# Nanobody design against Wheat dwarf virus Rep

The target was the Rep endonuclease domain of replication-associated protein A from Wheat dwarf virus.

Target sequence: RVYSKYLFLTYPECTLEPQYALDSLRTLLNKYEPLYIAAVRELHEDGSPHLHVLVQNKLRASITNPNALNLRMDTSPFSIFHPNIQAAKDCNQVRDYITKEVDSDVNTAEWGTF

Starting nanobody, numbered sequentially along the chain: EVQLVESGGGLVKPGGSLRLSCAASGFTFSTYIMAWFRQAPGKEREFVSAITIDGSTRYARSVKGRFTISRDNAKNSLYLQMNSLRAEDTAVYYCAAGSLDILPRREEFYDYWGQGTLVTVSS

All structures and binding outcomes here were predicted by modelling, not measured.

## 1. Thr57 to Leu

Thr57, in the binder's CDR2 loop, only grazed target His44 and Glu45. The change to Leu was classed as affinity-enhancing in the prediction, and this variant became the working design. Leu57 formed a backbone-to-backbone hydrogen bond with target Glu45, so the side chain probably helped indirectly, by positioning the main chain.

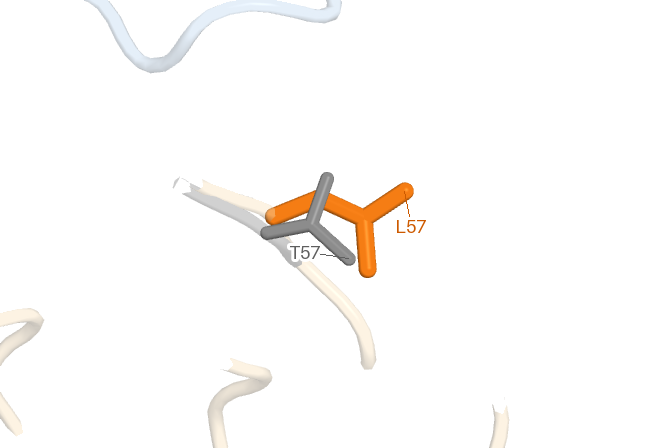
Thr57 to Leu, with the old side chain gray and the new one orange; target residues, blue in close-ups, are too distant to appear. Dashes in these pictures mark polar contacts in a single prediction; only those that persist from model to model count as bonds in the text.

## 2. Ser56 to Tyr and Ile102 to Leu

Ser56 in CDR2 hydrogen-bonded to target His44 and His50, while Ile102 in CDR3 rested against target Phe8 and Tyr97. This variant probably underperformed the working design in predicted binding and was set aside. Tyr56 traded serine's hydrogen bonds for one to target Glu13 and broader packing, and Leu102 additionally reached target His52. Binder Asp54 and Leu103 lost hydrogen bonds to the target, but neither change could be singled out.

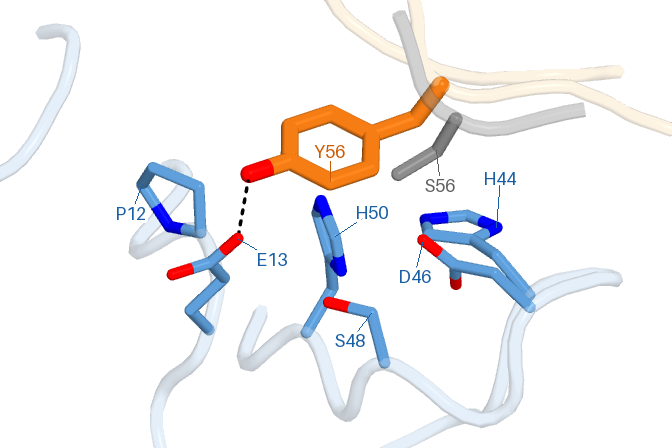
Ser56 to Tyr, with target Pro12, Glu13, His44, Asp46, Ser48 and His50.

## 3. Ile33 to Val and Glu107 to Pro

Neither Ile33 in CDR1 nor Glu107 in CDR3 touched the target consistently. Predicted binding stayed about level, and the pair was not kept. The new residues also made no lasting contact. Bonds gained by binder Arg58 and Arg105 brought no clear benefit.

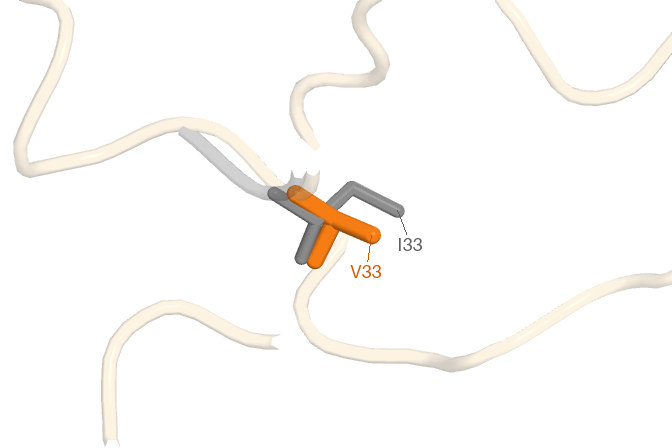
Ile33 to Val, with no target residue near enough to draw.

## 4. Leu57 to Tyr and Leu100 to Thr

Binder Leu57 held its backbone bond to target Glu45, and Leu100 in CDR3 brushed target Phe8, Gln86, Gln93 and Val94. The pair was predicted to be strongly affinity-reducing and was dropped. The model could not place the binder reliably. Extra bulk at 57 or lost hydrophobicity at 100 could have been responsible.

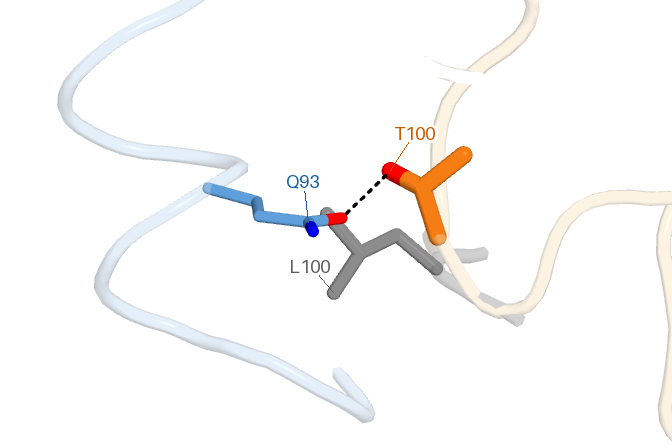
Leu100 to Thr near target Gln93, with the old binder overlaid on the new pose.

## 5. Phe109 to His

Phe109 in CDR3 lay against target Gln93 and Tyr97. The binder carrying His roughly matched the working design in predicted binding, and Phe was retained. His109 hydrogen-bonded to target Gln93 but no longer packed against Tyr97, and binder Arg106 lost its salt bridge to target Glu101. The gains and losses plausibly cancelled.

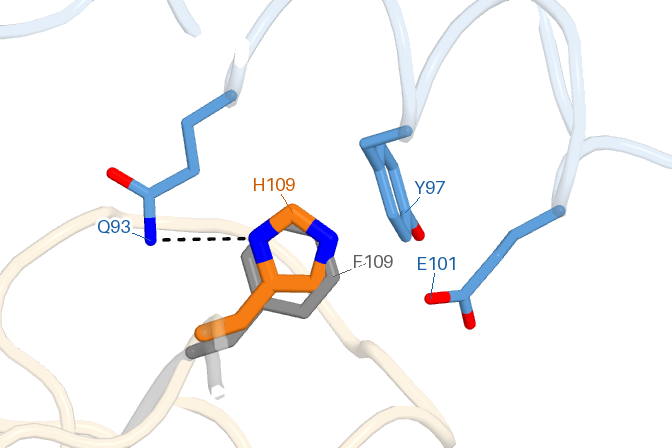
Phe109 to His, with target Gln93, Tyr97 and Glu101.

## 6. Thr52 to Glu

Thr52 in CDR2 made only glancing contact with target His44. With Glu, predicted binding fell sharply, so Thr stayed. No dependable bound structure emerged. So slight a contact did not explain the loss, though a longer, charged side chain may have disturbed the loop.

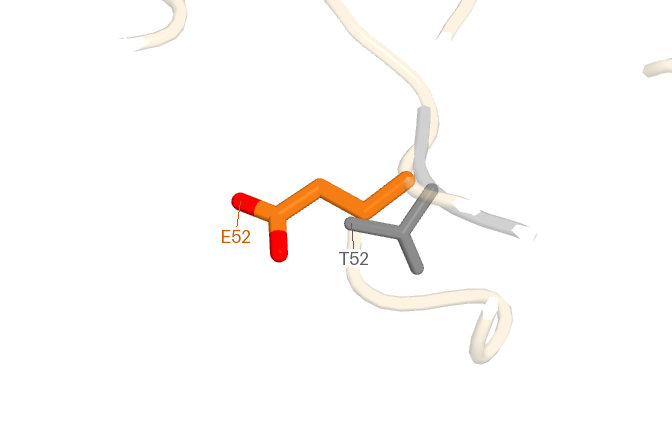
Thr52 to Glu, with the old binder overlaid on the new pose and no target residue in range.

## 7. Pro104 to Tyr and Arg106 to Asn

In CDR3, Pro104 sat against target Tyr97, and Arg106 formed salt bridges with target Asp96 and Glu101. The prediction classed this variant as strongly affinity-reducing, and it was discarded. Its placement was uncertain. Proline stiffens a loop and arginine complements acidic residues, so either loss might have mattered.

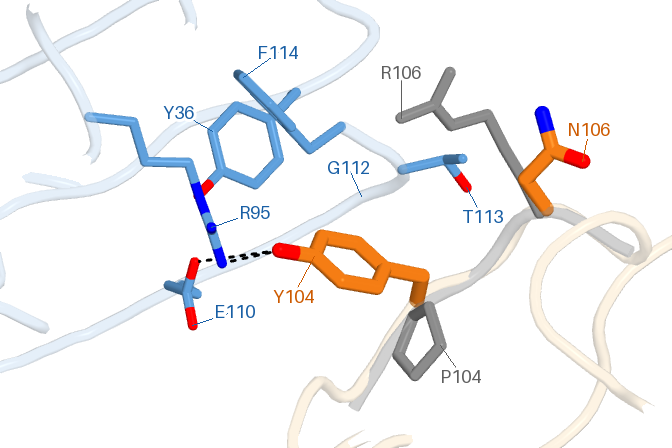
Pro104 to Tyr and Arg106 to Asn, overlaid in the new pose, with target Tyr36, Arg95, Glu110, Gly112, Thr113 and Phe114.

## 8. Ile33 to Pro

Binder Ile33 had no persistent partner on the target. The Pro variant fell far short of the working design in predicted binding and was not kept. It had no convincing docked position. Since Val had been tolerated, the likely cause was structural: proline restricts the backbone and removes its amide hydrogen.

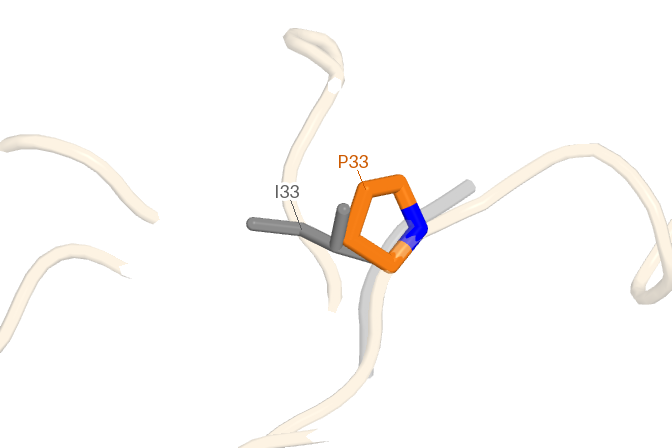
Ile33 to Pro, with no target residue close enough to show.

## 9. Arg106 to Tyr

Binder Arg106 paired with Asp96 and Glu101 on a helical stretch of the target. With Tyr, expected binding dropped steeply, and Arg remained. The model found no reliable complex, probably because a neutral ring could not replace a positive charge between two carboxylates.

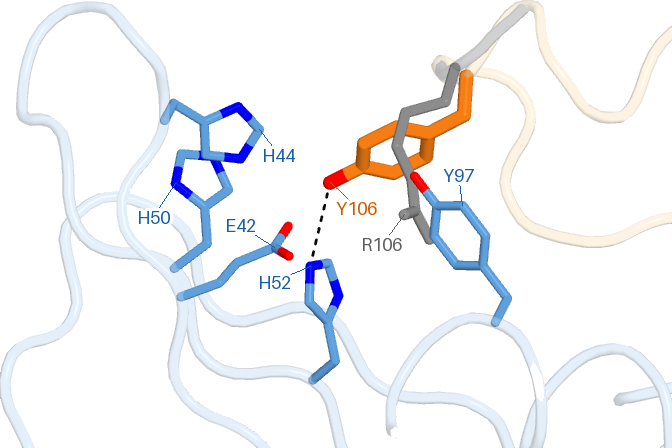
Arg106 to Tyr, overlaid in the new pose, with target Glu42, His44, His50, His52 and Tyr97.

## 10. Glu108 to His

Glu108 in CDR3 made a backbone hydrogen bond to target Gln93, but its negative charge lay near target Asp96. The change was predicted to be affinity-enhancing and joined the working design. His108 kept the backbone bond and hydrogen-bonded to Asp96, while binder Arg105 gained a salt bridge to target Glu101. Replacing a repulsion with a hydrogen bond likely explained the gain.

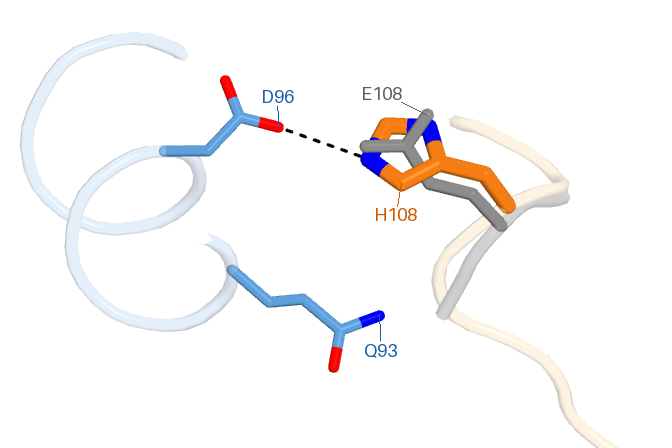
Glu108 to His, with target Gln93 and Asp96.

## 11. Ser56 to Tyr

Binder Ser56 hydrogen-bonded to target His44 and His50. Carrying Tyr as its only change, the binder about equalled the working design in predicted binding, and Ser stayed. Tyr56 covered target Pro12, Glu13, His44 and His50 and hydrogen-bonded to Glu13, apparently offsetting the lost histidine bonds. This cast suspicion on Leu102 in variant 2, although the working design had since changed.

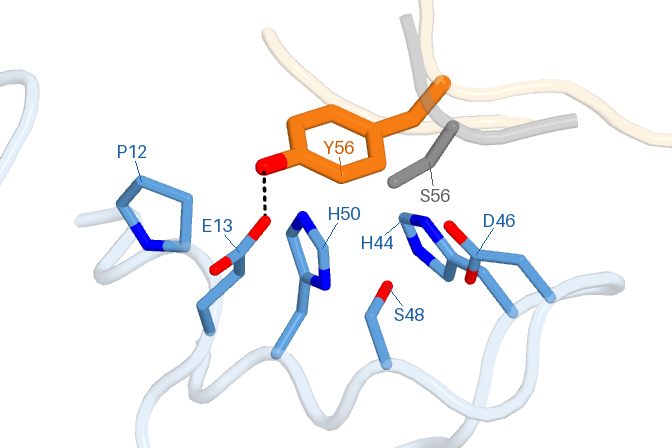
Ser56 to Tyr, among target Pro12, Glu13, His44, Asp46, Ser48 and His50.

## 12. Asp101 to Arg

Asp101 in CDR3 met the target's strands, making backbone hydrogen bonds to Thr10 and Gln86 and a further hydrogen bond to Asn84. The Arg variant was classed as strongly affinity-reducing in the model and was dropped. Arg101 touched Asn84 but, of those three bonds, kept only the one to Gln86. A long, positive side chain probably fitted this compact polar site poorly.

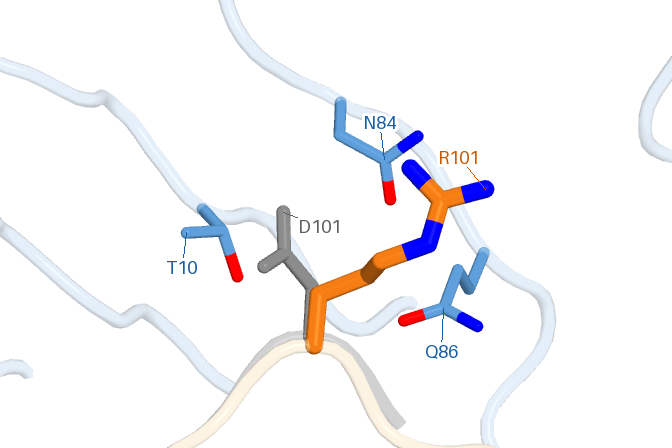
Asp101 to Arg, with target Thr10, Asn84 and Gln86.

## 13. Asp101 to Asn

Binder Asp101, bonded to target Thr10, Asn84 and Gln86, was next replaced by its neutral counterpart. The change was predicted to be affinity-reducing, and Asp was kept. Asn101 preserved all three hydrogen bonds, but its packing shifted from Thr10 to Asn84, and binder Ser56 lost hold of target His44. Both replacements suggested a preference for the carboxylate, though no salt bridge accounted for it.

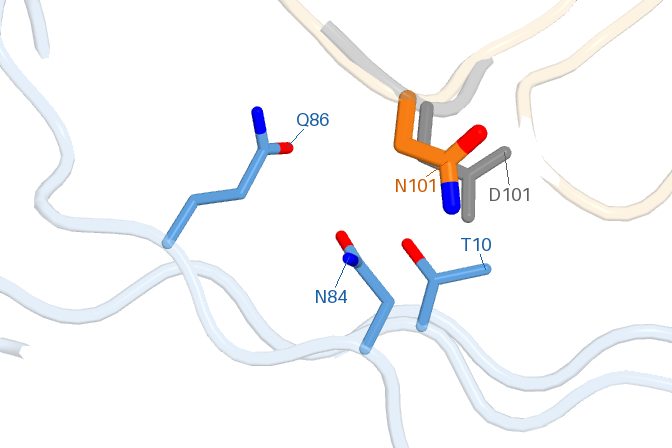
Asp101 to Asn, with target Thr10, Asn84 and Gln86.

## 14. Ser56 to Tyr and Arg105 to Thr

Binder Ser56 engaged target His44 and His50, while Arg105 in CDR3 held target Glu101 through hydrogen bonds and a salt bridge. This variant greatly underperformed the working design in predicted binding and was discarded. Its bound arrangement was uncertain. Because Tyr56 alone had been neutral, losing Arg105 was the likelier cause.

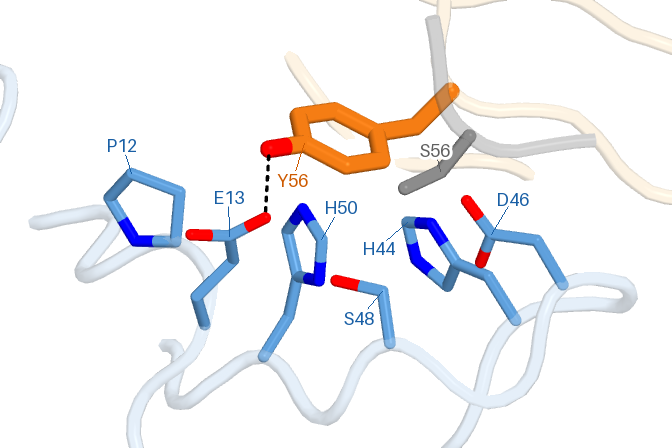
Ser56 to Tyr, beside target Pro12, Glu13, His44, Asp46, Ser48 and His50.

## 15. Arg106 to His

Binder Arg106 bridged target Asp96 and Glu101 despite lying close to the target's positive Lys100. With His, predicted binding went far down, so Arg stayed. No trustworthy pose was found. Histidine is shorter and mostly uncharged, so, like Tyr, it probably could not satisfy the two acids.

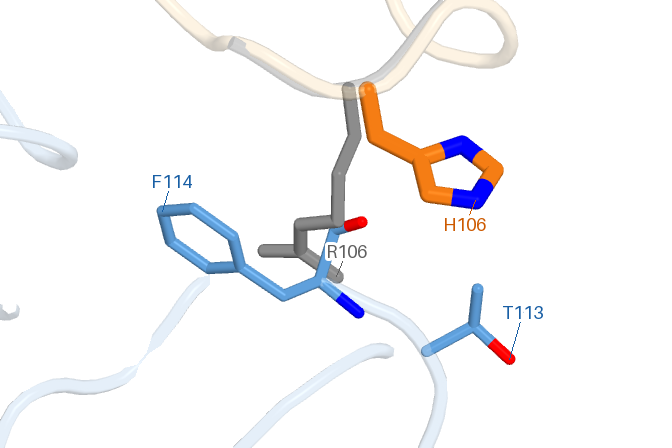
Arg106 to His, overlaid in the new pose, with target Thr113 and Phe114.

## 16. Ser56 to Tyr and Phe109 to Tyr

Binder Ser56 bonded to the two target histidines, and binder Phe109 nestled against target Gln93, Asp96, Tyr97 and Glu101. The pair was computed to be strongly affinity-reducing and was not adopted. The complex could not be modelled with confidence. Given that Tyr56 alone had been tolerated, the added hydroxyl at 109 may have crowded the helix, though that change was never tested separately.

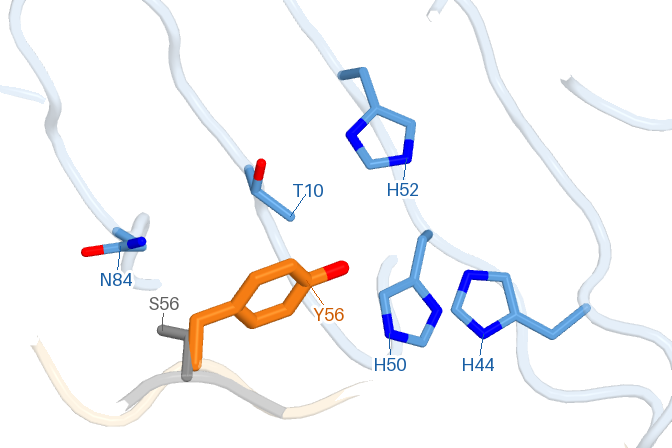
Ser56 to Tyr, overlaid in the new pose, with target Thr10, His44, His50, His52 and Asn84.

## 17. Leu57 to His and Tyr59 to Lys

In CDR2, Leu57 now only skimmed target His44, Glu45 and Asp46, while Tyr59 met Glu45 through packing and a backbone hydrogen bond. The binder carrying both changes outperformed the working design in predicted binding and replaced it. His57 restored the backbone-to-backbone bond with target Glu45, and both new residues lay against that glutamate, although position 59 lost its hydrogen bond. Binder Arg58 also gained a hydrogen bond to target Tyr97. A more polar, positive surface plausibly suited this acidic loop, but the two contributions could not be separated.

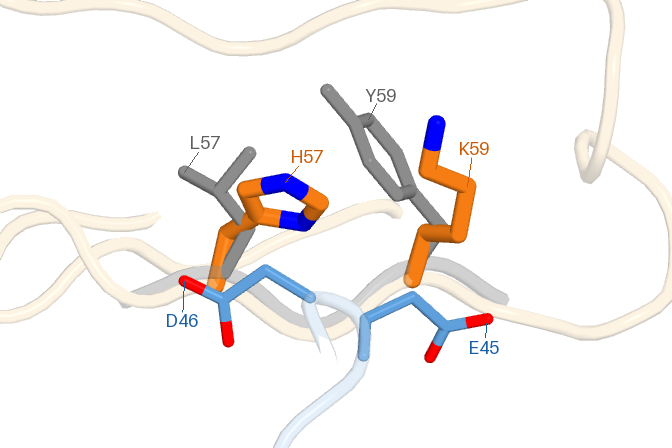
Leu57 to His and Tyr59 to Lys, with target Glu45 and Asp46.

## 18. Leu103 to Gly and Phe109 to Leu

In CDR3, Leu103 touched target His44 and made a backbone hydrogen bond to target Tyr97, while Phe109 lay against target Gln93, Asp96 and Tyr97. Predicted binding went down sharply, and the working design stood. The model gave no settled placement. Glycine may have removed packing and loosened the loop, or Leu may have covered the helix less well than a ring.

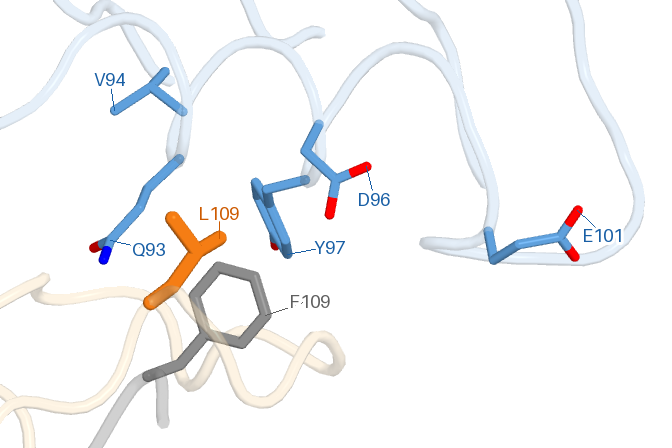
Phe109 to Leu, with target Gln93, Val94, Asp96, Tyr97 and Glu101.

## What the target wanted from a binder

The best design was variant 17, carrying Thr57 to His, Tyr59 to Lys and Glu108 to His relative to the start. Its predicted binding was far better than the starting nanobody's, with moderate confidence in the modelled interface.

Final sequence: EVQLVESGGGLVKPGGSLRLSCAASGFTFSTYIMAWFRQAPGKEREFVSAITIDGSHRKARSVKGRFTISRDNAKNSLYLQMNSLRAEDTAVYYCAAGSLDILPRREHFYDYWGQGTLVTVSS

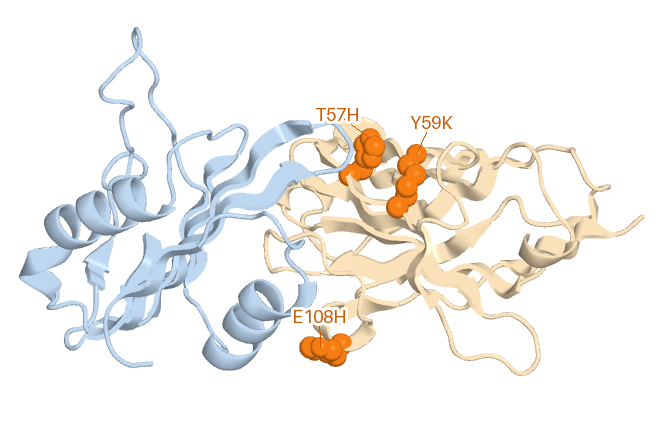
The final complex, with the target pale blue, the binder pale orange and side chains that differ from the start as orange spheres.

The predictions favored a CDR3 that complemented the target's acidic Asp96 and Glu101, with arginines at binder positions 105 and 106 and a hydrogen-bonding histidine rather than an acid at 108. Against the target's strands, they preferred the short Asp at binder position 101 to Asn or Arg. Binder Leu100, Ile102, Leu103, Pro104 and Phe109 supplied nonpolar packing around target Phe8, His44 and Tyr97, although most were tested only in paired changes and His was tolerated at 109.

Around target Glu42 and Glu45, the predictions favored a polar, positive binder surface made of His57, Arg58, Lys59 and framework Lys64. Binder position 56 accepted either Ser or Tyr against the target histidines.

The predictions argued against removing either CDR3 arginine, and against Pro at binder position 33 or Glu at 52, where residues with little direct contact may still have supported the binding loops.